User: The target is a GNAT-family acetyltransferase from Haloarculaceae: MIDATIRRFEPADGDAVLALNERAMAAEGTDPEDVPGIDDLRRIESEYLDSGGEFLVADLDGDVVGMGGLTIDDEVAEVFRMRVDPAYQHRGIGSALLDRLEQGARERGATQLLAETARRQQAATEFYPAHGFEERGRRSFGEYELISFEKSL

The starting minibinder is: MSKEEKELYEIVEYLKNLAKSGESKKTVRREKRIFSDVAVDYFERKGLDSDIATELFSEVEELIQ

Backbone model:
Amino acid sequence: MIDATIRRFEPADGDAVLALNERAMAAEGTDPEDVPGIDDLRRIESEYLDSGGEFLVADLDGDVVGMGGLTIDDEVAEVFRMRVDPAYQHRGIGSALLDRLEQGARERGATQLLAETARRQQAATEFYPAHGFEERGRRSFGEYELISFEKSL
Amino acid sequence: MSKEEKELYEIVEYLKNLAKSGESKKTVRREKRIFSDVAVDYFERKGLDSDIATELFSEVEELIQ
Repeated sequence: MIDATIRRFEPADGDAVLALNERAMAAEGTDPEDVPGIDDLRRIESEYLDSGGEFLVADLDGDVVGMGGLTIDDEVAEVFRMRVDPAYQHRGIGSALLDRLEQGARERGATQLLAETARRQQAATEFYPAHGFEERGRRSFGEYELISFEKSL
Repeated sequence: MSKEEKELYEIVEYLKNLAKSGESKKTVRREKRIFSDVAVDYFERKGLDSDIATELFSEVEELIQ
């Protein structure tokens, strides 16, 4: 595995997480505060950590190069905001994050782990099956197709 | 209005209707997280005004606070 350390998000990571999200989503050089719909990334403690979930970062020599979040409701956990810095892809960072989130889900009593992603993000649609997820359904919204994945824990 | 801009408004209307339907705040937040990635793609692909997208999503947030 690479030198990145998988660890829990801390408040000092706030700006780095927003910047990573922008890089990974290939958003143009927009002020991170102008990217829509990411209020959860500005409230990671309340939306993930204090709510019984988890939020992990991959720290490489002080740089946040990966992230992933976990929510849990009863026995169903769900993965959100899986991001790996484009410059550090294909080095096992995403797999390491997902393995730790899955472990976190099991420790919290989850019996099911969910993920949902857009089909046009081909890397994501190959990533979850490679980790034992099965497709459970699809839904369309305009030109976008969303694929739901599930894994029994 | 472009096709992509119309689809952005449709996403936001879906989320607003979900928030007004009596769904739990957790459910609405789940859906908002998922569809925010779709909205970013519209923004990047079509150069949509980020202020419009930000304002529309803030309307959803107001309904679930």

Where does it sit?

Advisor: Its second helix lies across the target's strands around Phe80, with acidic Asp40 and Glu47 and basic Arg81 and Arg83 nearby. The first helix meets target Phe141, and the third meets the loop around target Pro36. All structures and effects here come from prediction, with no binding measured.

User: What does p.Phe43Val + p.Glu61Lys do? Binder Phe43 rests on target Thr30, and Glu61 pairs with target Arg43 near acidic Asp39 and Glu47.

Advisor: Predicted affinity is about level, so the parent, our best design so far, stays. The pose shifts, with the new residues only grazing target Val35 and Pro36. Lost attraction and relieved repulsion may cancel.

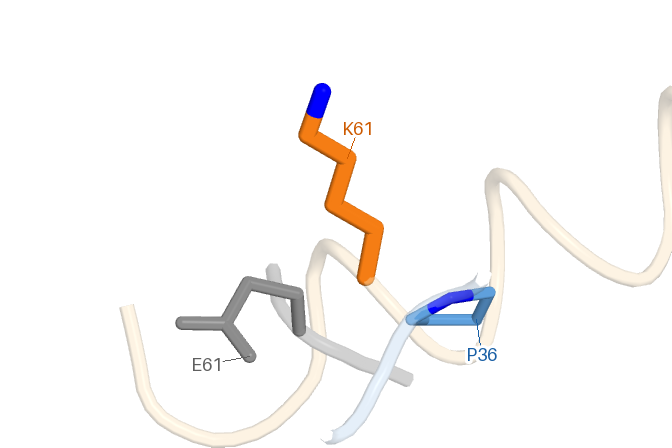
The p.Glu61Lys swap near target Pro36, with old side chains gray, new ones orange and target residues blue. Throughout, dashed lines are the polar contacts of just the one model drawn; the text goes by what most predictions agree on, which may be fewer bonds.

User: And p.Ile11Lys + p.Glu31Gln + p.Asp37Phe + p.Glu61Gly? Ile11 touches target Phe141, while the acids pair with target Arg139, Arg81 and Arg83, and Arg43, respectively.

Advisor: This mutant is predicted to bind far worse, and no reliable pose emerges. Stripping acids from the target's arginines is a plausible cause, but no single swap can be blamed.

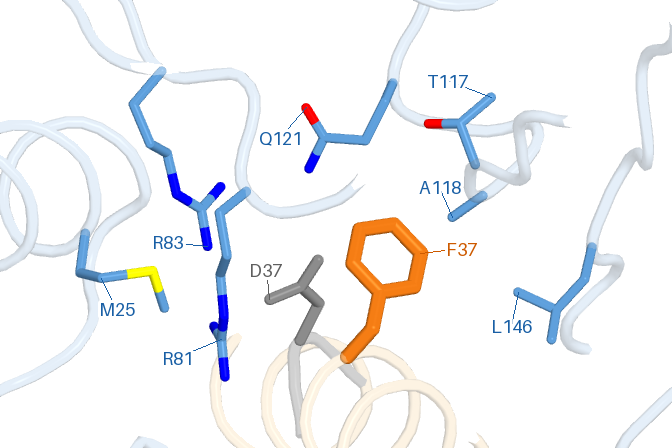
The p.Asp37Phe swap with target Met25, Arg81 and Arg83.

User: What about p.Tyr14Phe + p.Lys32Arg? Tyr14 lies against target Phe141, and Lys32 just brushes target Gly37 and Asp39.

Advisor: Predicted affinity rises, making this the parent. Phe14 keeps the aromatic contact, while Arg32 packs against target Gly37 and forms a salt bridge with Glu47. Arginine's reach may help, despite target Arg81 nearby, though neither swap is tested alone.

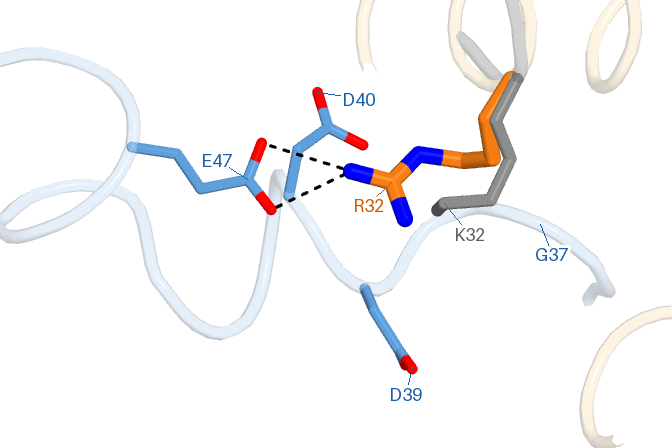
The p.Lys32Arg swap with target Gly37, Asp39, Asp40 and Glu47.

User: How does p.Asp41Asn + p.Tyr42Ile + p.Thr54Lys fare? Asp41 bonds to target Arg120 and Tyr144, Tyr42 touches that same tyrosine, and Thr54 hydrogen-bonds to target Asp34's backbone.

Advisor: The modelled interaction gets stronger, and all three carry forward. Asn41 gives up those bonds, Ile42 still touches target Tyr144, and Lys54 pairs with target Asp34. That pairing, or binder Glu7's new hydrogen bond to Tyr144, may outweigh the loss.

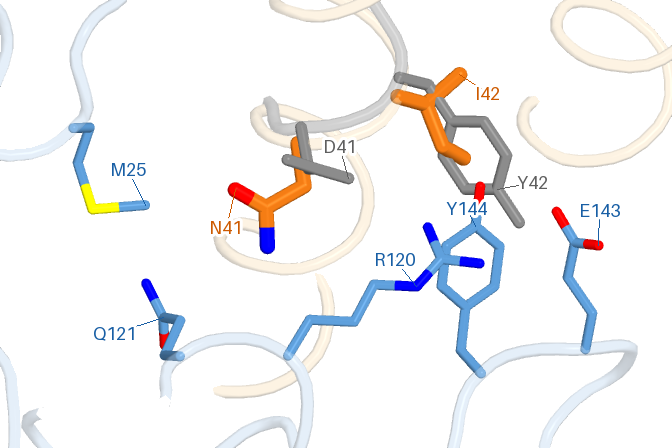
The p.Asp41Asn + p.Tyr42Ile swaps with target Arg120, Gln121 and Tyr144.

User: Consider p.Lys26Gln + p.Arg30Asn. Lys26 pairs with target Asp73, and Arg30 with target Glu78 and Glu116 while lying on Phe80.

Advisor: Predicted affinity falls, so the parent stands. Asn30 still touches target Phe80, but both positions lose their salt bridges. This acidic patch probably prefers long, positive side chains.

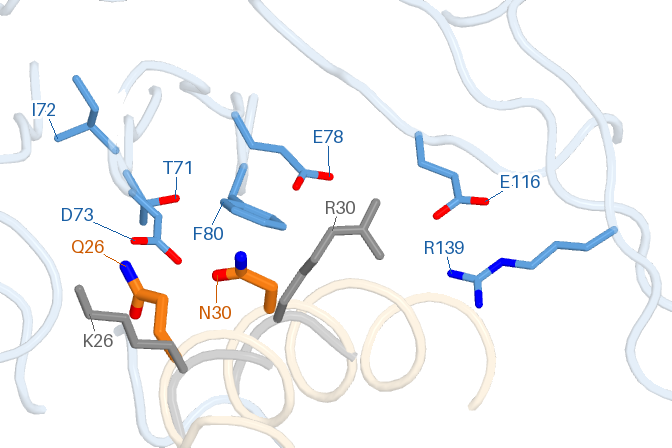
The p.Lys26Gln + p.Arg30Asn swaps with target Asp73, Glu78, Phe80 and Glu116.

User: What happens with p.Arg29Asn + p.Asp37Asn? Arg29 pairs with target Glu47, and Asp37 with target Arg81 and Arg83.

Advisor: The modelled interaction gets much weaker. Asn29 hardly reaches target Glu47, and Asn37 hydrogen-bonds to target Arg83 without forming salt bridges. Asparagine nearly matches aspartate's shape, so charge probably matters, though the swaps share the blame.

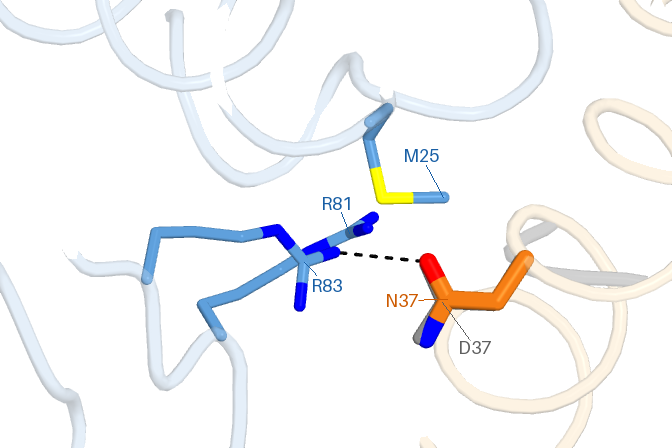
The p.Asp37Asn swap with target Met25, Arg81 and Arg83.

User: And p.Glu7Ser + p.Phe35Leu + p.Glu44Ala + p.Ser50Leu? On the target, Glu7 bonds to Tyr144 near Glu143, Phe35 contacts Arg139, Phe141 and Leu146, Glu44 grazes Glu28, and Ser50 grazes Asp34.

Advisor: It is predicted to bind better and becomes the parent. On the target, Ser7 touches Tyr144, Leu35 keeps Phe141, Ala44 meets Ala27, and Leu50 covers Thr30 and Pro36. Less acid-acid repulsion and added nonpolar packing could both contribute.

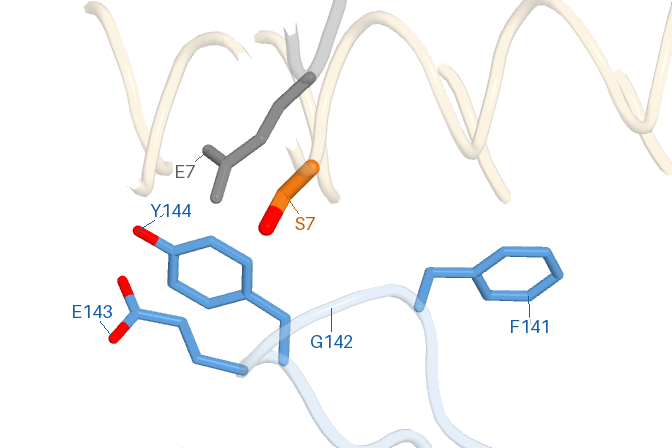
The p.Glu7Ser swap with target Phe141, Gly142, Glu143 and Tyr144.

User: What of p.Arg32Leu + p.Arg33His + p.Ala53Ser + p.Phe57His? Both arginines pair with target Glu47, and Arg33 also bonds to target Asp40 and Tyr48. Ala53 and Phe57 rest on target Pro36.

Advisor: Predicted affinity falls sharply. Leu32 and His33 keep some packing but no salt bridges, Ser53 loses contact, and His57 lies along the target loop. The missing charges are likely contributors.

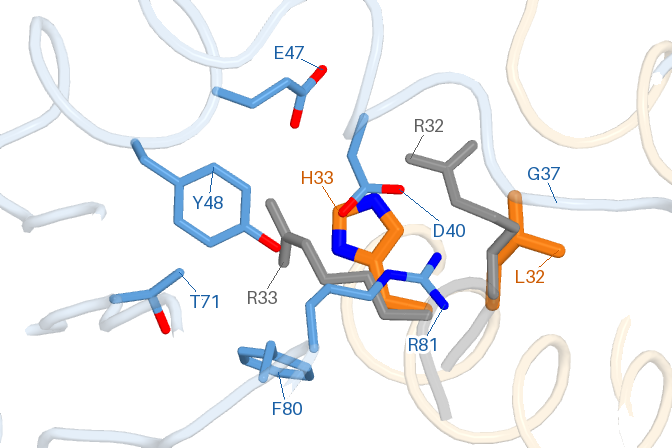
The p.Arg32Leu + p.Arg33His swaps with target Asp40, Glu47, Tyr48 and Phe80.

User: How about p.Phe14Trp + p.Arg33Leu? Phe14 touches target Phe141, and Arg33 lies on target Phe80 while bonding to Asp40, Glu47 and Tyr48.

Advisor: The mutant is predicted to bind much worse. Trp14 retains its contact and Leu33 still packs against target Asp40 and Phe80, but binder positions 32 and 33 both lose their salt bridges. Packing apparently cannot replace them.

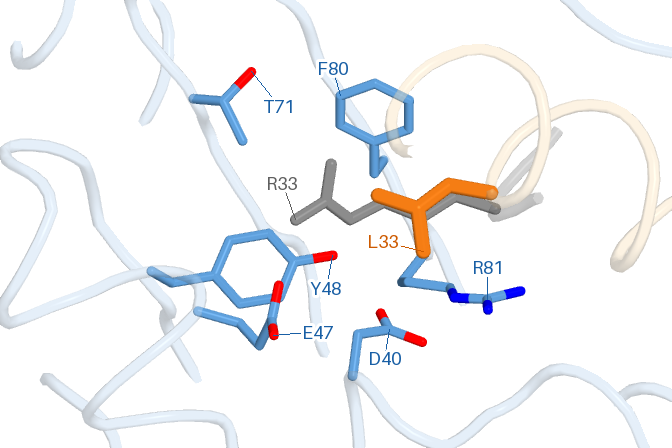
The p.Arg33Leu swap with target Asp40, Glu47, Tyr48 and Phe80.

User: And p.Arg33Ala + p.Leu35His? Arg33 holds that same network, and Leu35 touches target Phe141.

Advisor: The modelled interaction weakens greatly. His35 stays against target Phe141, while Ala33 keeps only target Phe80. The lost polar network is the likelier cause, though histidine may also suit its nonpolar neighbor poorly.

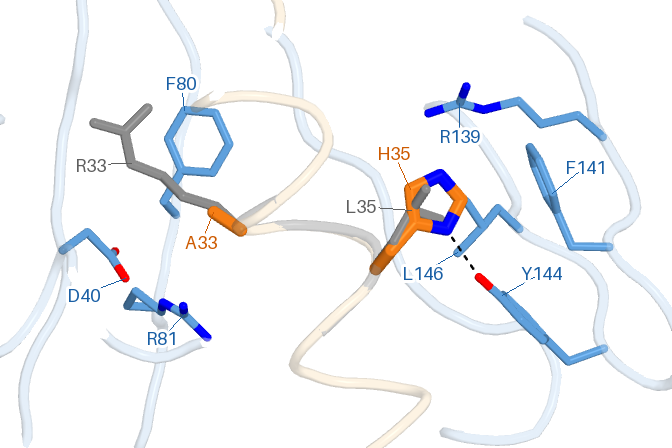
The p.Arg33Ala + p.Leu35His swaps with target Asp40, Phe80 and Phe141.

User: What does p.Ser7Trp + p.Lys26Leu + p.Arg30Ile + p.Glu31Asp do? On the target, Ser7 touches Tyr144, Lys26 pairs with Asp73, Arg30 with Glu78 and Glu116, and Glu31 with Arg139.

Advisor: Predicted affinity drops steeply, and the binder cannot be placed with confidence. Offering hydrophobic side chains to the acidic patch may be responsible, but there are no dependable contacts to check.

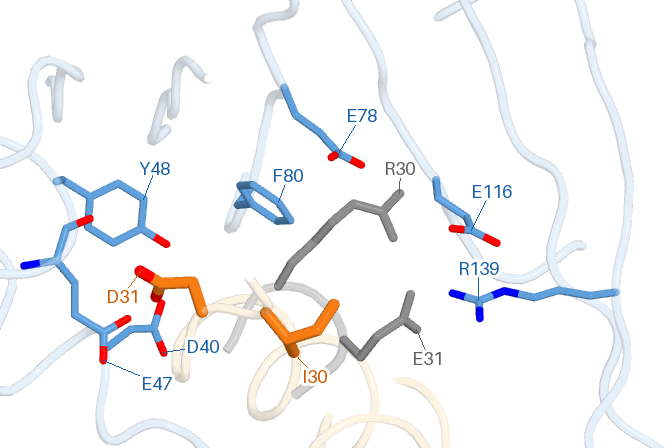
The p.Arg30Ile + p.Glu31Asp swaps, overlaid on the parent's pose, with target Glu78, Glu116 and Arg139.

User: Take p.Phe14Tyr + p.Arg32Val + p.Arg45Ala. Phe14 touches target Phe141, Arg32 pairs with target Glu47, and Arg45 brushes target Gln121.

Advisor: The result is a much weaker modelled interaction. Tyr14 adds a hydrogen bond to target Arg139, but Val32 only skims target Gly37 and Ala45 loses contact. Binder Arg29 and Arg33 also lose bonds, suggesting the network around target Glu47 loosens.

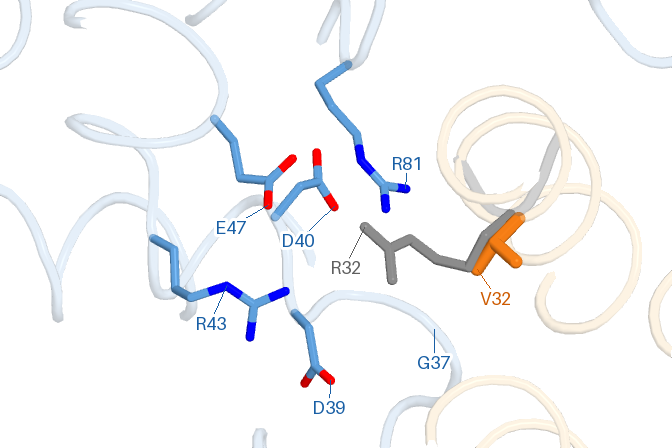
The p.Arg32Val swap with target Gly37, Glu47 and Arg81.

User: And p.Lys26Asn + p.Arg32Asn + p.Phe57Gln? Lys26 and Arg32 pair with target Asp73 and Glu47, respectively, and Phe57 lies on target Pro36 and Gly37.

Advisor: It is predicted to bind far worse. Gln57 preserves the loop contacts, but neither asparagine holds onto the target. They are probably too short, besides lacking charge.

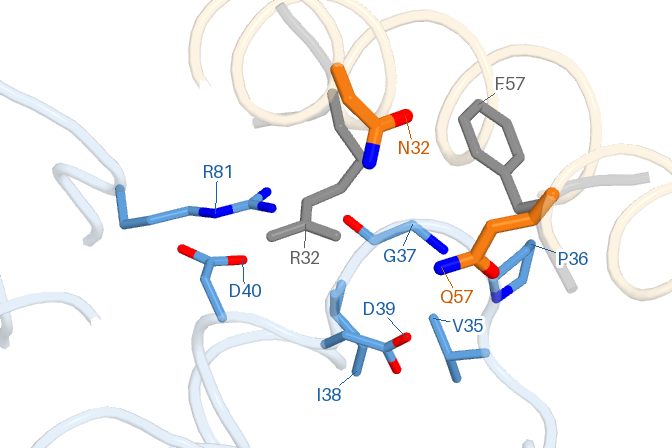
The p.Arg32Asn + p.Phe57Gln swaps with target Pro36, Gly37 and Asp39.

User: What about p.Arg30Asp + p.Arg33Ile + p.Val38Ile? The arginines pair with the target's acids around Phe80, and Val38 touches target Leu146.

Advisor: There is a large fall in predicted affinity. Ile38 keeps its contact, Ile33 packs without polar bonds, and Asp30 sits beside target Glu78. Attraction has likely turned to repulsion there.

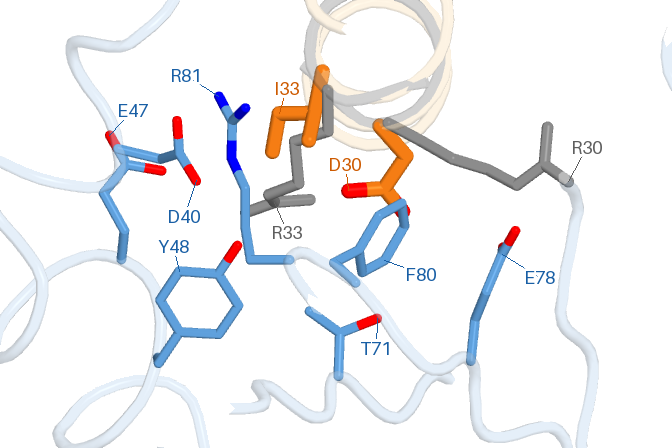
The p.Arg30Asp + p.Arg33Ile swaps with target Asp40, Glu47, Glu78 and Phe80.

User: How does p.Glu4Asp + p.Ile42Ala fare? Glu4 grazes target Tyr144, and Ile42 packs against it.

Advisor: The modelled interaction strengthens, giving a new parent. Asp4 hydrogen-bonds to target Tyr144, Ala42 still touches it, and binder Ile11 now joins them. Smaller side chains may let that ring settle closer.

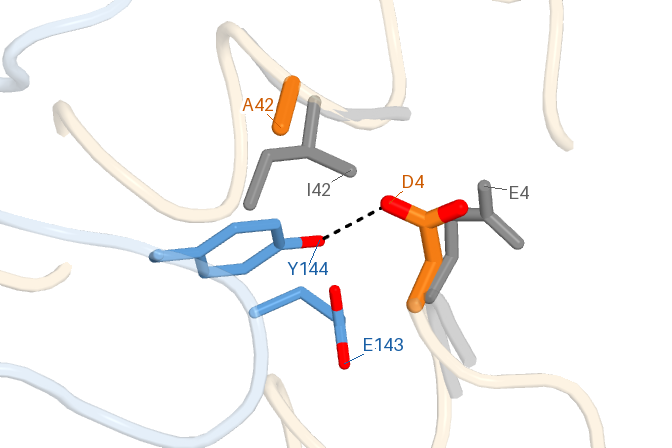
The p.Glu4Asp + p.Ile42Ala swaps with target Glu143 and Tyr144.

User: And p.Glu31Asp + p.Leu35Phe? Glu31 pairs with target Arg139, and Leu35 touches target Phe141.

Advisor: Predicted affinity falls a long way. Asp31 keeps the salt bridge but sits near target Glu116, and Phe35 regains target Arg139 and Leu146. Binder Arg29 loses target Glu47. Earlier parents had Phe35 and a similar repulsion, so the contacts do not explain a drop this large.

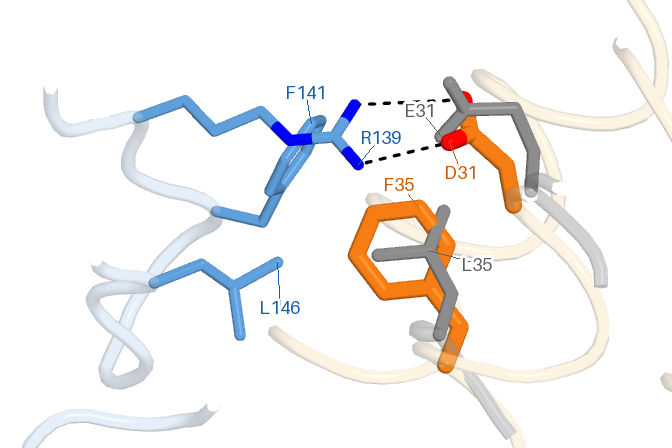
The p.Glu31Asp + p.Leu35Phe swaps with target Arg139, Phe141 and Leu146.

User: Which design is best overall?

Advisor: The parent produced by p.Glu4Asp + p.Ile42Ala, which has a confidently modelled interface and is predicted to bind far better than the start: MSKDEKSLYEIVEFLKNLAKSGESKKTVRRERRILSDVAVNAFARKGLDLDIAKELFSEVEELIQ

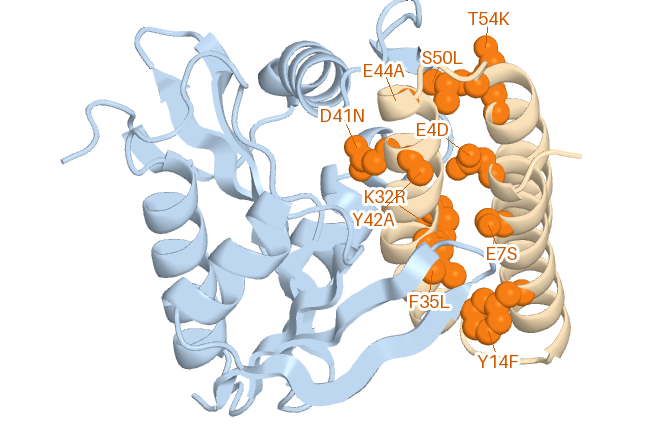
The final complex, with the target pale blue, the binder pale orange and changed side chains as orange spheres.

User: What does this target want from a binder?

Advisor: The predictions favor a second helix that matches the target's charges, although every swap came with others. Binder Lys26 and Arg30 serve target Asp73, Glu78 and Glu116. Binder Arg29, Arg32 and Arg33 converge on target Glu47, with Arg33 also holding Asp40 and Tyr48. Binder Glu31 and Asp37 answer target Arg139, Arg81 and Arg83.

Around that core, they favor nonpolar Ile11, Phe14 and Leu35 against target Phe141, small residues at binder positions 4, 7 and 42 beside target Tyr144, and Leu50 and Lys54 on the target's Pro36 loop. They disfavor shortening, neutralizing or reversing the core's charged side chains, even when the replacement still packs against the target.